Client: The target is competence protein ComEA from Piscirickettsiaceae, and the site is a patch of helices and loops. The target sequence is: MSLVTLLSLVSFSSFAGSVNVNTASVEDIASSLSGIGPSKAQAIYDYCRANKCKKAEDLLAIKGIGEKTLEKIKGDLIFSAKK

My starting antibody Fv is: VH: EVQLVESGGGLVQPGGSLRLSCAASGFTYLNGWFHWVRQAPGKGLEWIGEILPILELTNVHEKFKDRFTISVDKAKNSAYLQMNSLRAEDTAVYYCTRLYFDDESDAIGQVWGQGTLVTVSS VL: DIQLTQSPSSLSASVGDRVTITCRASESISGSYINFFQWYQQKPGKAPKLLIYAASSLQSGVPSRFSGSGSGTDFTLTISSLQPEDFATYYCQQYGTYYTFGQGTKLEIK

Structure prediction before any mutation:
């Protein structure tokens, strides 16, 4: 029995807006990231599938995503293989 | 308040090399794209390539990628264009320009330098 | 590469005229991103000056007689009432996939 296991389940499900940009669908990216519509979500999806994203700053390679958008969303970004 | 200043232009013989510099000032800016664009006398604008300094991610147009390279020195807040094997048709004013996205108003920030002249003449 | 073709290559017009410059892209600009499309004005000996971004948004400090429209492959710059200071060459540009410039339109004021 482990409290860490229970907390891990809560962490995975408890943060609305958190999304793994390397594994999530375009719809989940769009719904989880404030100010990211379908077209920007598709661009994030394509970029991170082609160039496994490792940190928030990697998204600045996507034209149309600037520093202010990144500041708004970076707390919601997950990059690990686990969901 | 953001300024870009190109330097390093001048007269060079065919087959020679030059390195152009683009010094930026006015903010902590590494999150935007720097572009090099040239304009031959009496001609239109021609894109050479780009770099995103924070990632050192570069893209150079296929036309130039075997002779031109783009780099950045983050400590000096500067981008560079290395030009090798220069030809007469490379004679142009070379501009650097910075593109960044200000998503609060869907605005695009863009700054151009005044350009530096490169003349390739036998 | 996305090629941009401007029409006309040059034109002459009188002060007060309505001027329209078009730019056609070889493939859709807005298909992957919102309209990453711009218009520039360039006067002799000067760097280009941004007029319109995102196809239709007026850059700060640019007179309201300038407007842009279009999406997909067909884009238009309009000057509603031409002024003497509008003598210049105008360039369209896409910035979604690298940069591509149109060949320019030289506008002469009669």
């Amino acid at each position: 029995m482990s409290l860490v296991t229970l907390l891990s389940l809560v962490s995975f499900s408890s943060f609305a807006g958190s999304v793994n940009v390397n594994t999530a669908s375009v719809e989940d990216i769009a719904s989880s990231l404030s100010g990211i519509g379908p077209s920007k979500a598709q661009a994030i999806y394509d970029y991170c599938r082609a160039n496994k994203c490792k940190k928030a700053e990697d998204l600045l390679a996507i034209k149309g995503i600037g520093e202010k958008t990144l500041e708004k969303i970076k707390g919601d970004l997950i990059f690990s293989a686990k969901k | 308040e953001v300024q870009l200043v190109e330097s390093g232009g001048g007269l060079v013989q065919p087959g020679g090399s030059l390195r152009l510099s683009c010094a930026a000032s006015g903010f902590t800016y590494l999150n935007g794209w720097f572009h090099w664009v040239r304009q031959a006398p009496g001609k239109g604008l021609e894109w050479i390539g780009e770099i995103l300094p924070i990632l050192e991610l570069t893209n150079v147009h296929e036309k130039f990628k075997d002779r031109f390279t783009i780099s950045v020195d983050k400590a000096k807040n500067s981008a560079y264009l290395q030009m090798n094997s220069l030809r007469a048709e490379d004679t142009a004013v070379y501009y650097c320009t910075r593109l960044y996205f200000d998503d609060e108003s869907d605005a695009i920030g863009q700054v151009w330098g005044q350009g530096t002249l490169v003349t390739v003449s036998s | 590469d996305i090629q941009l073709t401007q029409s006309p290559s040059s034109l002459s017009a009188s002060v007060g005229d309505r001027v329209t410059i078009t730019c056609r892209a070889s493939e859709s600009i807005s298909g992957s991103y919102i309209n990453f499309f711009q218009w520039y004005q360039q006067k002799p000996g000067k760097a280009p000056k941004l007029l319109i971004y995102a196809a239709s948004s007026l850059q700060s400090g640019v007179p309201s007689r300038f407007s842009g429209s279009g999406s997909g492959t067909d884009f238009t710059l309009t000057i509603s009432s031409l002024q003497p200071e509008d003598f210049a060459t105008y360039y369209c540009q896409q910035y979604g996939t690298y940069y591509t410039f149109g060949q320019g339109t030289k506008l002469e004021i009669k």

Consultant: The structures here are computed, and each outcome reflects a model's rating of the interface, not a measurement. Numbering runs sequentially along each chain.

At the start, heavy-chain Leu52, Ile54 and Leu55 cover the target helix from Glu57 to Ala61. Heavy-chain Trp33, Glu50 and Phe101 surround target Lys63 with light-chain Phe36, while acidic CDR-H3 residues reach target Lys68 and Thr69.

Client: What happens with heavy-chain L52F plus light-chain Y33W+F36L?

Consultant: It is predicted to bind far worse than the start. Heavy-chain Leu52 originally rests against target Leu60 and Ala61, light-chain Tyr33 against target Ala43, and light-chain Phe36 against target Lys63 and Gly64. The variant cannot be placed reliably, and no single replacement can be blamed.

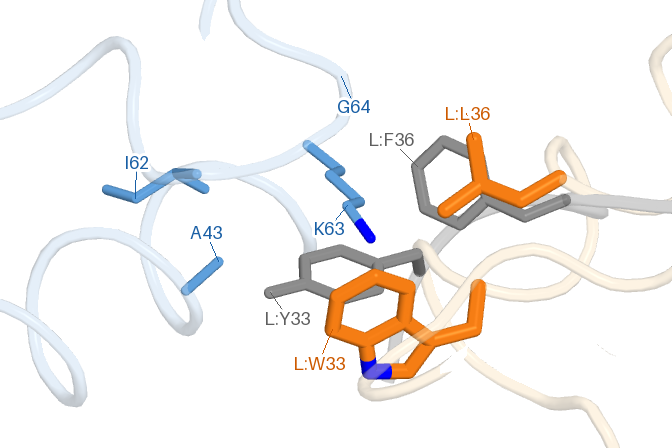
Light-chain Y33W+F36L is overlaid on the earlier pose, with old side chains gray, new ones orange, and target Ala43, Ile62, Lys63 and Gly64 blue. Only one of the repeated predictions is pictured each time, with dashes for its possible hydrogen bonds; a bond that most other predictions lack is treated as absent in the text.

Client: And heavy-chain E50Q?

Consultant: That scores far below the start. Heavy-chain Glu50 forms a salt bridge with target Lys63, and with glutamine no dependable binding mode emerges. The two side chains are similar in size, so the negative charge is probably what matters.

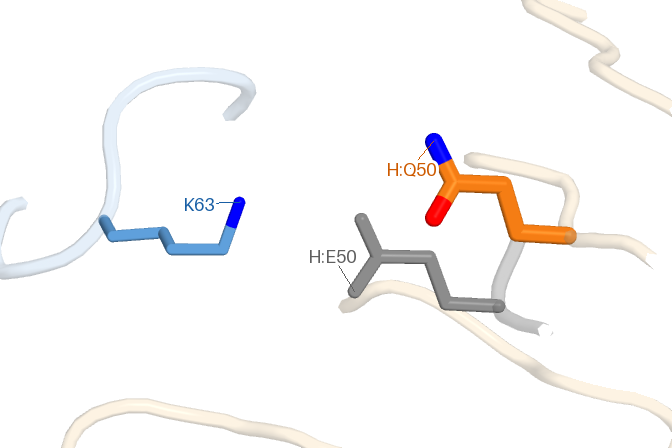
Heavy-chain E50Q is shown beside target Lys63.

Client: What about heavy-chain F101Q+S105Y+G109E?

Consultant: This variant is predicted to bind better and becomes the running best. Heavy-chain Phe101's packing against target Lys63 and Gly64 disappears, and none of the new residues holds a stable contact. However, heavy-chain Asp102 now meets target Gly66 and hydrogen-bonds to Thr69, including its backbone. The benefit may come from how CDR-H3 settles.

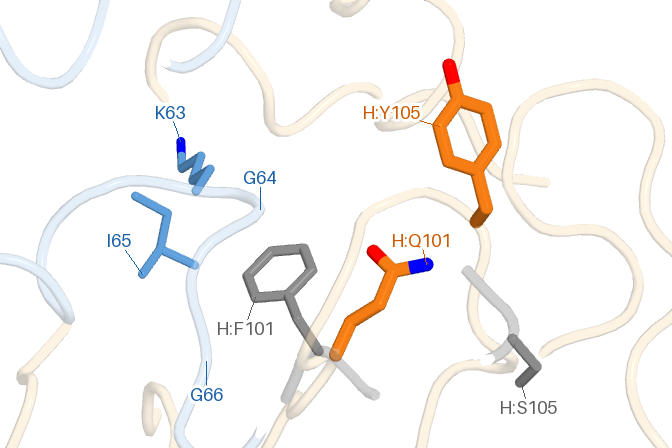
Heavy-chain F101Q+S105Y appears with the target loop from Lys63 to Gly66.

Client: Suppose that design takes heavy-chain Q101F.

Consultant: It scores below the running best, so glutamine stays. Phenylalanine again lies against target Lys63 and Gly64, and heavy-chain Asp103 picks up target Gly66, but heavy-chain Asp102 loses its new contacts. Glutamine seems to help by letting its neighbour engage.

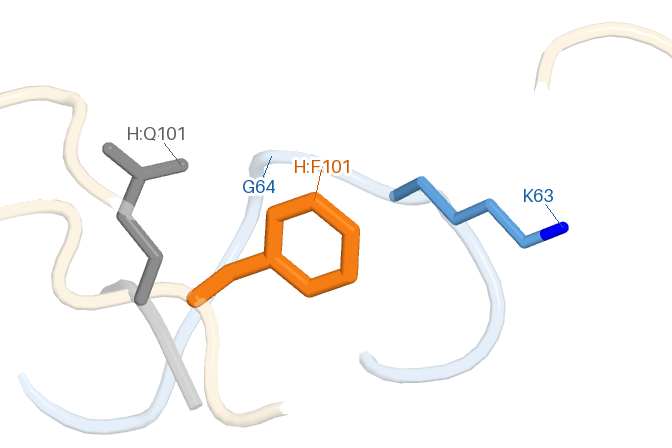
Heavy-chain Q101F is drawn with target Lys63 and Gly64.

Client: How does heavy-chain L55Y+D106N plus light-chain G96A fare?

Consultant: Predicted binding is far worse. In the running best, heavy-chain Leu55 touches target Glu57 and Asp58, heavy-chain Asp106 pairs with target Lys68, and the backbone of light-chain Gly96 hydrogen-bonds to target Lys63. The variant's placement is uncertain, and disturbing any of these could be responsible.

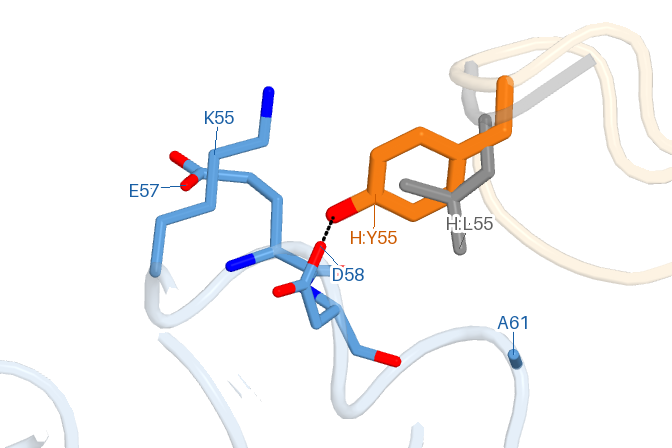
Heavy-chain L55Y is shown near target Lys55, Glu57, Asp58 and Ala61.

Client: What does heavy-chain L52W do?

Consultant: It scores far below the running best. The leucine in CDR-H2 fits against target Leu60 and Ala61, whereas tryptophan yields no trustworthy complex. A double ring is probably too bulky against this helix.

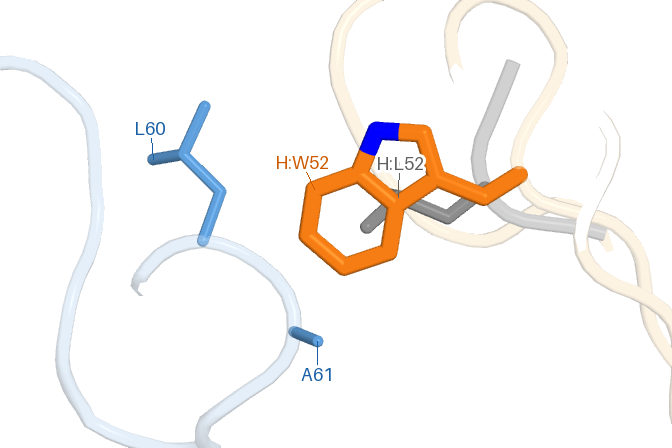
Heavy-chain L52W is overlaid on the earlier pose beside target Leu60 and Ala61.

Client: And heavy-chain L52W+I54V plus light-chain S32T?

Consultant: This is also predicted to bind far worse. Beforehand, heavy-chain Ile54 joins Leu52 on target Leu60, and light-chain Ser32 only grazes target Ser39. The new contacts cannot be read with confidence. Tryptophan alone suffices for a large drop, and the other replacements do not rescue it.

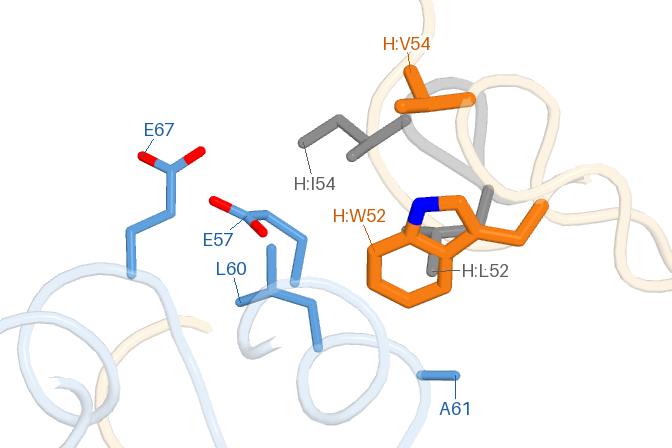
Heavy-chain L52W+I54V appears with target Glu57, Leu60, Ala61 and Glu67.

Client: What comes of heavy-chain Y29F+N31D+L55F?

Consultant: The variant scores far below the running best. Heavy-chain Tyr29 and Asn31 both hydrogen-bond to target Glu67 before the change. The replacements remove those donors, put a negative charge near that glutamate, and enlarge heavy-chain Leu55. Each could hurt, but there is no reliable structure to help separate them.

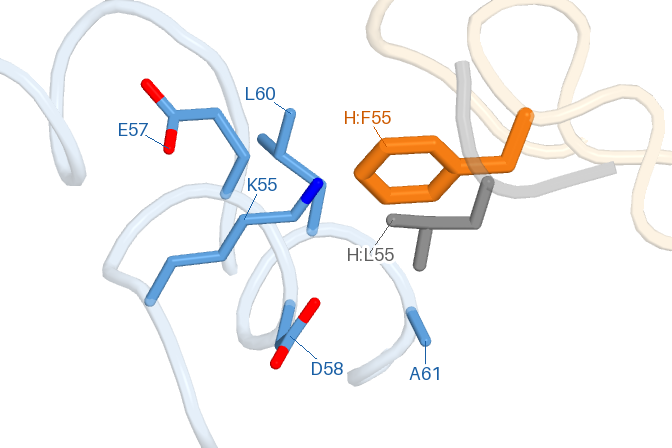
Heavy-chain L55F is drawn with target Lys55, Glu57, Asp58, Leu60 and Ala61.

Client: How about heavy-chain L55F+E104D+Q110I?

Consultant: Binding is predicted to be far worse. In the running best, heavy-chain Glu104 forms a salt bridge with target Lys40, while heavy-chain Gln110 has no lasting contact. The variant finds no convincing placement. Aspartate may fall short of the lysine, or phenylalanine may crowd target Glu57 and Asp58.

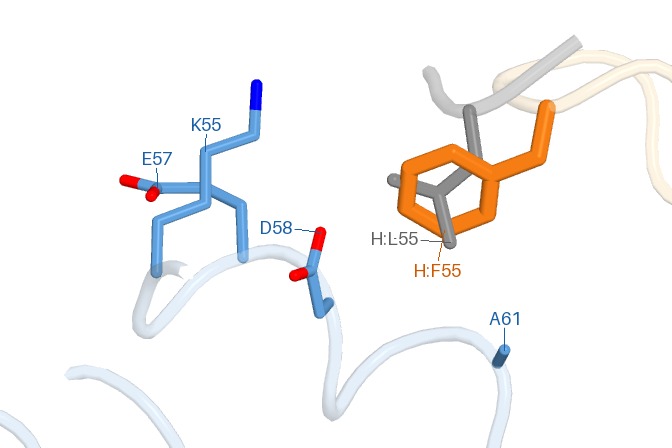
Heavy-chain L55F is shown with target Lys55, Glu57, Asp58 and Ala61.

Client: What about heavy-chain L55Y by itself?

Consultant: On its own it scores far below the running best. Leucine's fit against target Glu57 and Asp58 gives way to an uncertain complex. Every variant with an aromatic ring here does badly, which suggests limited room against the helix.

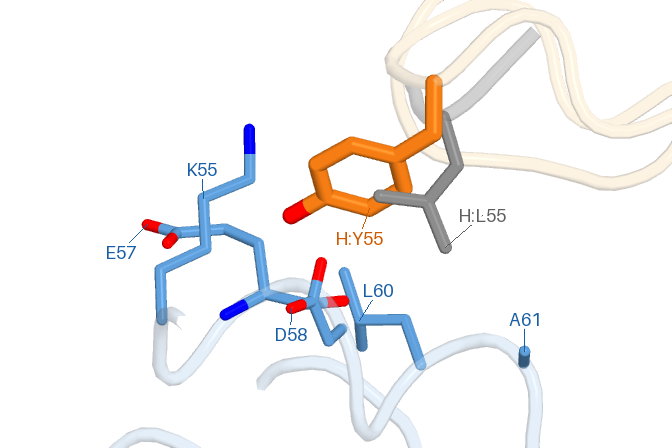
Heavy-chain L55Y is overlaid on the earlier pose near target Glu57, Asp58 and their neighbours.

Client: And heavy-chain D103F+E104K plus light-chain Y99D?

Consultant: That combination is predicted to bind far worse. Heavy-chain Asp103 and Glu104 both pair with target Lys40 in the running best, and light-chain Tyr99 just brushes target Lys63. No credible arrangement remains. Removing two acids and adding a lysine plausibly suits this lysine-rich surface poorly, though the effects are not isolated.

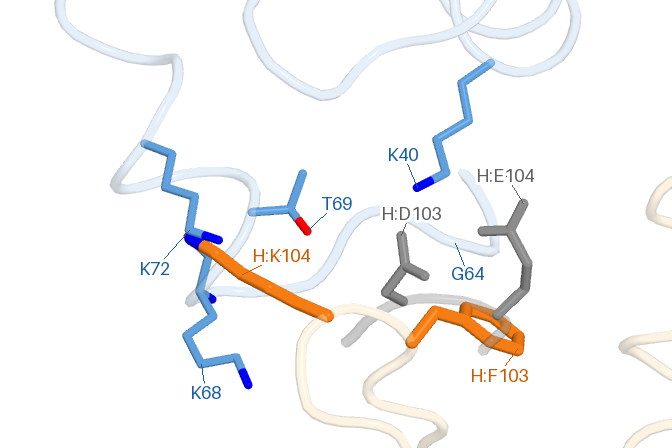
Heavy-chain D103F+E104K is overlaid on the earlier pose with target Lys40, Gly64, Lys68, Thr69 and Lys72.

Client: What is the result of heavy-chain L52D?

Consultant: It scores far below the running best. Leucine covers target Leu60 and Ala61, and with aspartate the antibody has no well-defined position. Burying a charge against those nonpolar side chains is likely costly, so chemistry seems to matter here as well as size.

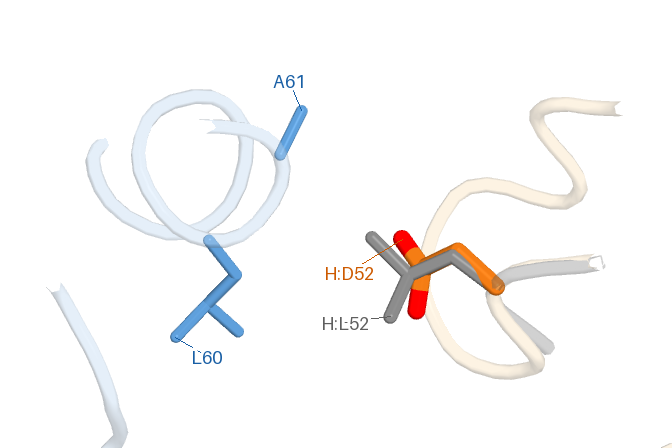
Heavy-chain L52D is overlaid on the earlier pose next to target Leu60 and Ala61.

Client: What about light-chain I34G?

Consultant: It is predicted to bind better and is carried forward. Neither isoleucine nor glycine at this CDR-L1 position keeps a contact with the target, so the contacts do not explain the gain.

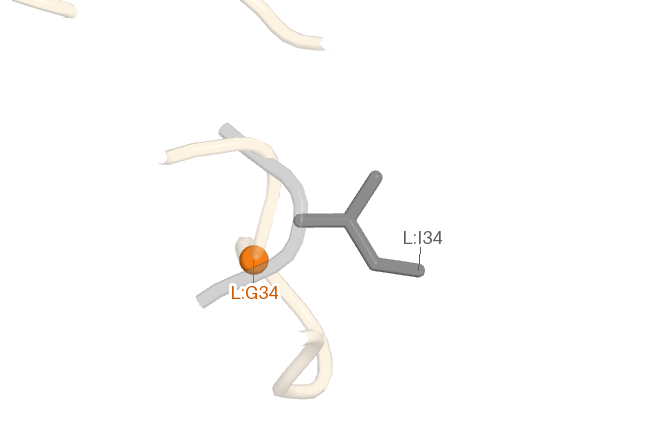
Light-chain I34G is shown with the old binder overlaid on the new pose and no target residue close enough to draw.

Client: How does heavy-chain Q101F do on this background?

Consultant: It scores far below the new running best. Glutamine only skims target Gly64, Ile65 and Gly66, whereas phenylalanine presses against target Lys63 and Gly64. Heavy-chain Asp102 and Asp103 gain contacts, including a salt bridge from the former to target Lys68, but heavy-chain Tyr105 leaves target Thr69. Again the ring may push the loop into a less favorable arrangement despite the added contacts.

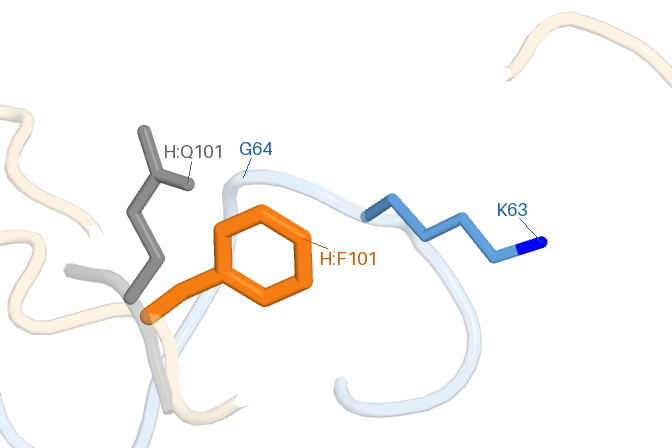
Heavy-chain Q101F appears beside target Lys63 and Gly64.

Client: And heavy-chain L30G+A107I plus light-chain Y99T?

Consultant: This one scores above the running best and takes its place. Heavy-chain Ile107 leans on target Lys68, where alanine has no stable contact, and light-chain Gly96 gains a backbone hydrogen bond to target Lys63. The other two replaced positions lack persistent contacts before and after. Isoleucine may suit the lysine's hydrocarbon stem, but the credit belongs to the set.

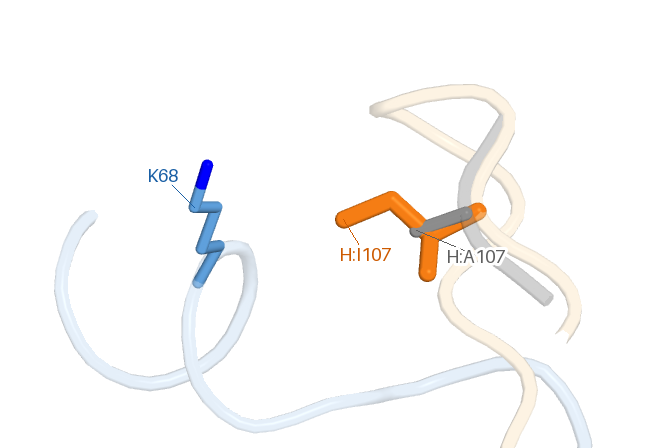
Heavy-chain A107I is drawn with target Lys68.

Client: What happens with heavy-chain L52Y+D102R plus light-chain Y33F?

Consultant: It is predicted to bind far worse. Heavy-chain Tyr52 still touches target Leu60, but heavy-chain Ile54 loses that contact, and light-chain Phe33 no longer holds target Ala43. Heavy-chain Asp102's hydrogen bonds to target Lys68 and Thr69 vanish, leaving arginine a backbone-to-backbone bond with target Gly66. A short acid probably suits the backbone amides near that helix's start better, although any of the replacements may contribute.

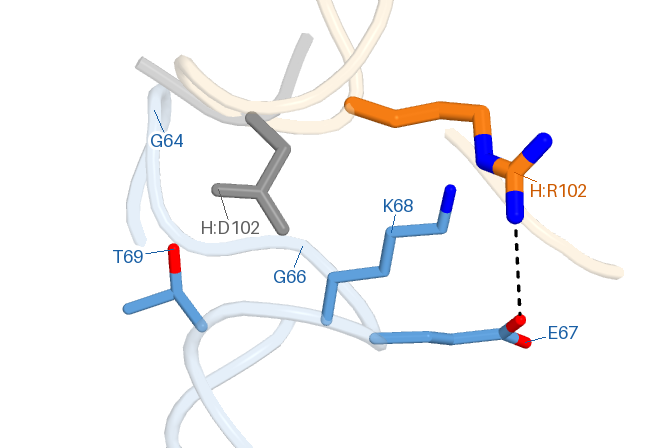
Heavy-chain D102R is shown with target Gly64, Gly66, Glu67, Lys68 and Thr69.

Client: How about heavy-chain Q101F+D106G+I107P?

Consultant: The variant scores below the running best. Glutamine's contact with target Gly64 dwindles to a graze with phenylalanine, and proline gives up isoleucine's hold on target Lys68. Heavy-chain position 106 has no firm contact either way. Heavy-chain Asp102 trades a hydrogen bond to the target backbone at Lys68 for one at Gly66. Glycine and proline could reshape the loop, but phenylalanine alone is already unfavorable.

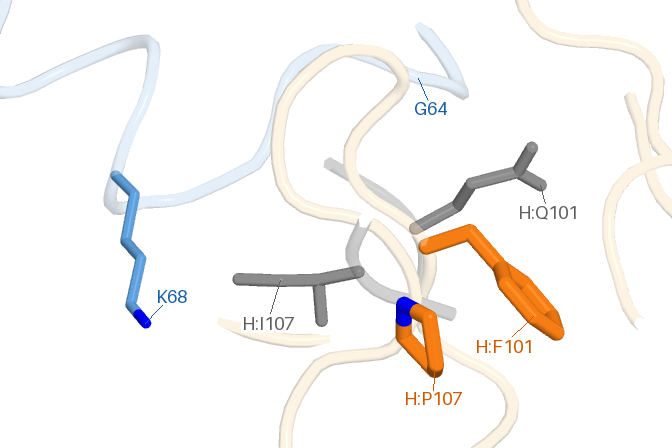
Heavy-chain Q101F+I107P appears with target Gly64 and Lys68.

Client: And heavy-chain Y105S?

Consultant: Serine is predicted to bind far worse. Tyrosine lies across target Lys68 and Thr69, and serine keeps neither contact. Heavy-chain Asp103, Glu104 and Ile107 also lose packing against target Gly64, Gly35 and Lys68 respectively, although heavy-chain Asp102 gains some on that lysine. The ring appears both to cover the target and to brace CDR-H3.

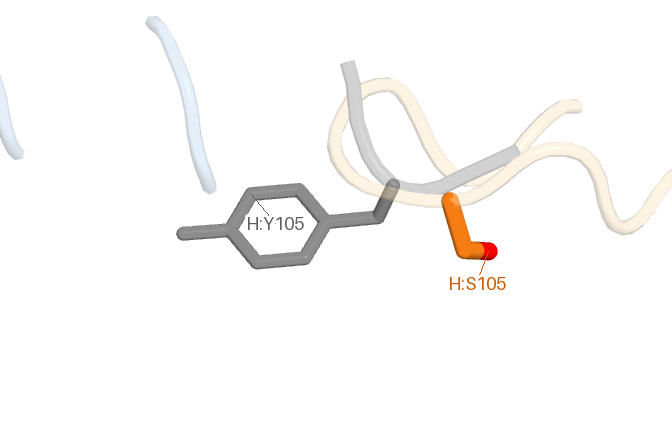
Heavy-chain Y105S is shown with the old binder overlaid on the new pose and no target residue within drawing range.

Client: Which design is best overall?

Consultant: The one carrying heavy-chain L30G+F101Q+S105Y+A107I+G109E and light-chain I34G+Y99T. It is predicted to bind far better than the start, with a confidently modelled interface. Its sequence is: VH: EVQLVESGGGLVQPGGSLRLSCAASGFTYGNGWFHWVRQAPGKGLEWIGEILPILELTNVHEKFKDRFTISVDKAKNSAYLQMNSLRAEDTAVYYCTRLYQDDEYDIIEQVWGQGTLVTVSS VL: DIQLTQSPSSLSASVGDRVTITCRASESISGSYGNFFQWYQQKPGKAPKLLIYAASSLQSGVPSRFSGSGSGTDFTLTISSLQPEDFATYYCQQYGTYTTFGQGTKLEIK

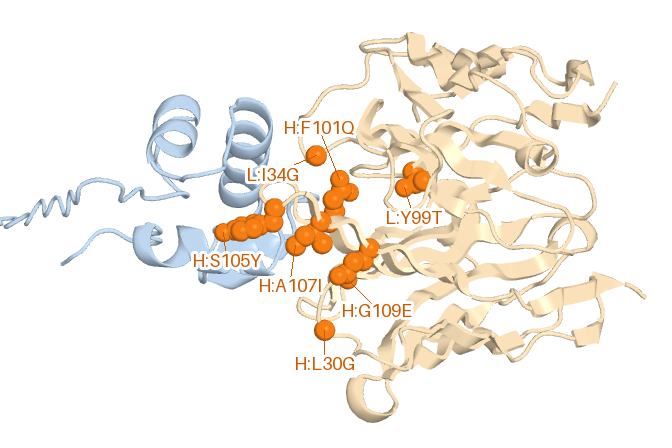
The whole final complex shows the target in pale blue, the binder in pale orange, and side chains that differ from the start as orange spheres.

Client: So what does this target want from a binder?

Consultant: The predictions favor acids facing its lysines. Heavy-chain Glu50 pairs with target Lys63, which is flanked by heavy-chain Trp33 and light-chain Phe36 and Tyr95. Heavy-chain Asp103 and Glu104 pair with target Lys40 and Lys72, and heavy-chain Asp102 hydrogen-bonds at target Lys68 and Thr69. Of these acids, only Glu50 is tested alone.

Against the target helix from Glu57 to Ala61, they favor medium aliphatic side chains: heavy-chain Leu52 and Leu55, with Ile54 alongside. In CDR-H3 they favor polar Gln101 and a ring at Tyr105, with Ile107 a plausible addition against target Lys68.

On the heavy chain, they argue against neutralizing position 50, putting aromatic bulk at 52 or 55, placing an acid at 52, restoring phenylalanine at 101, or shrinking 105 to serine.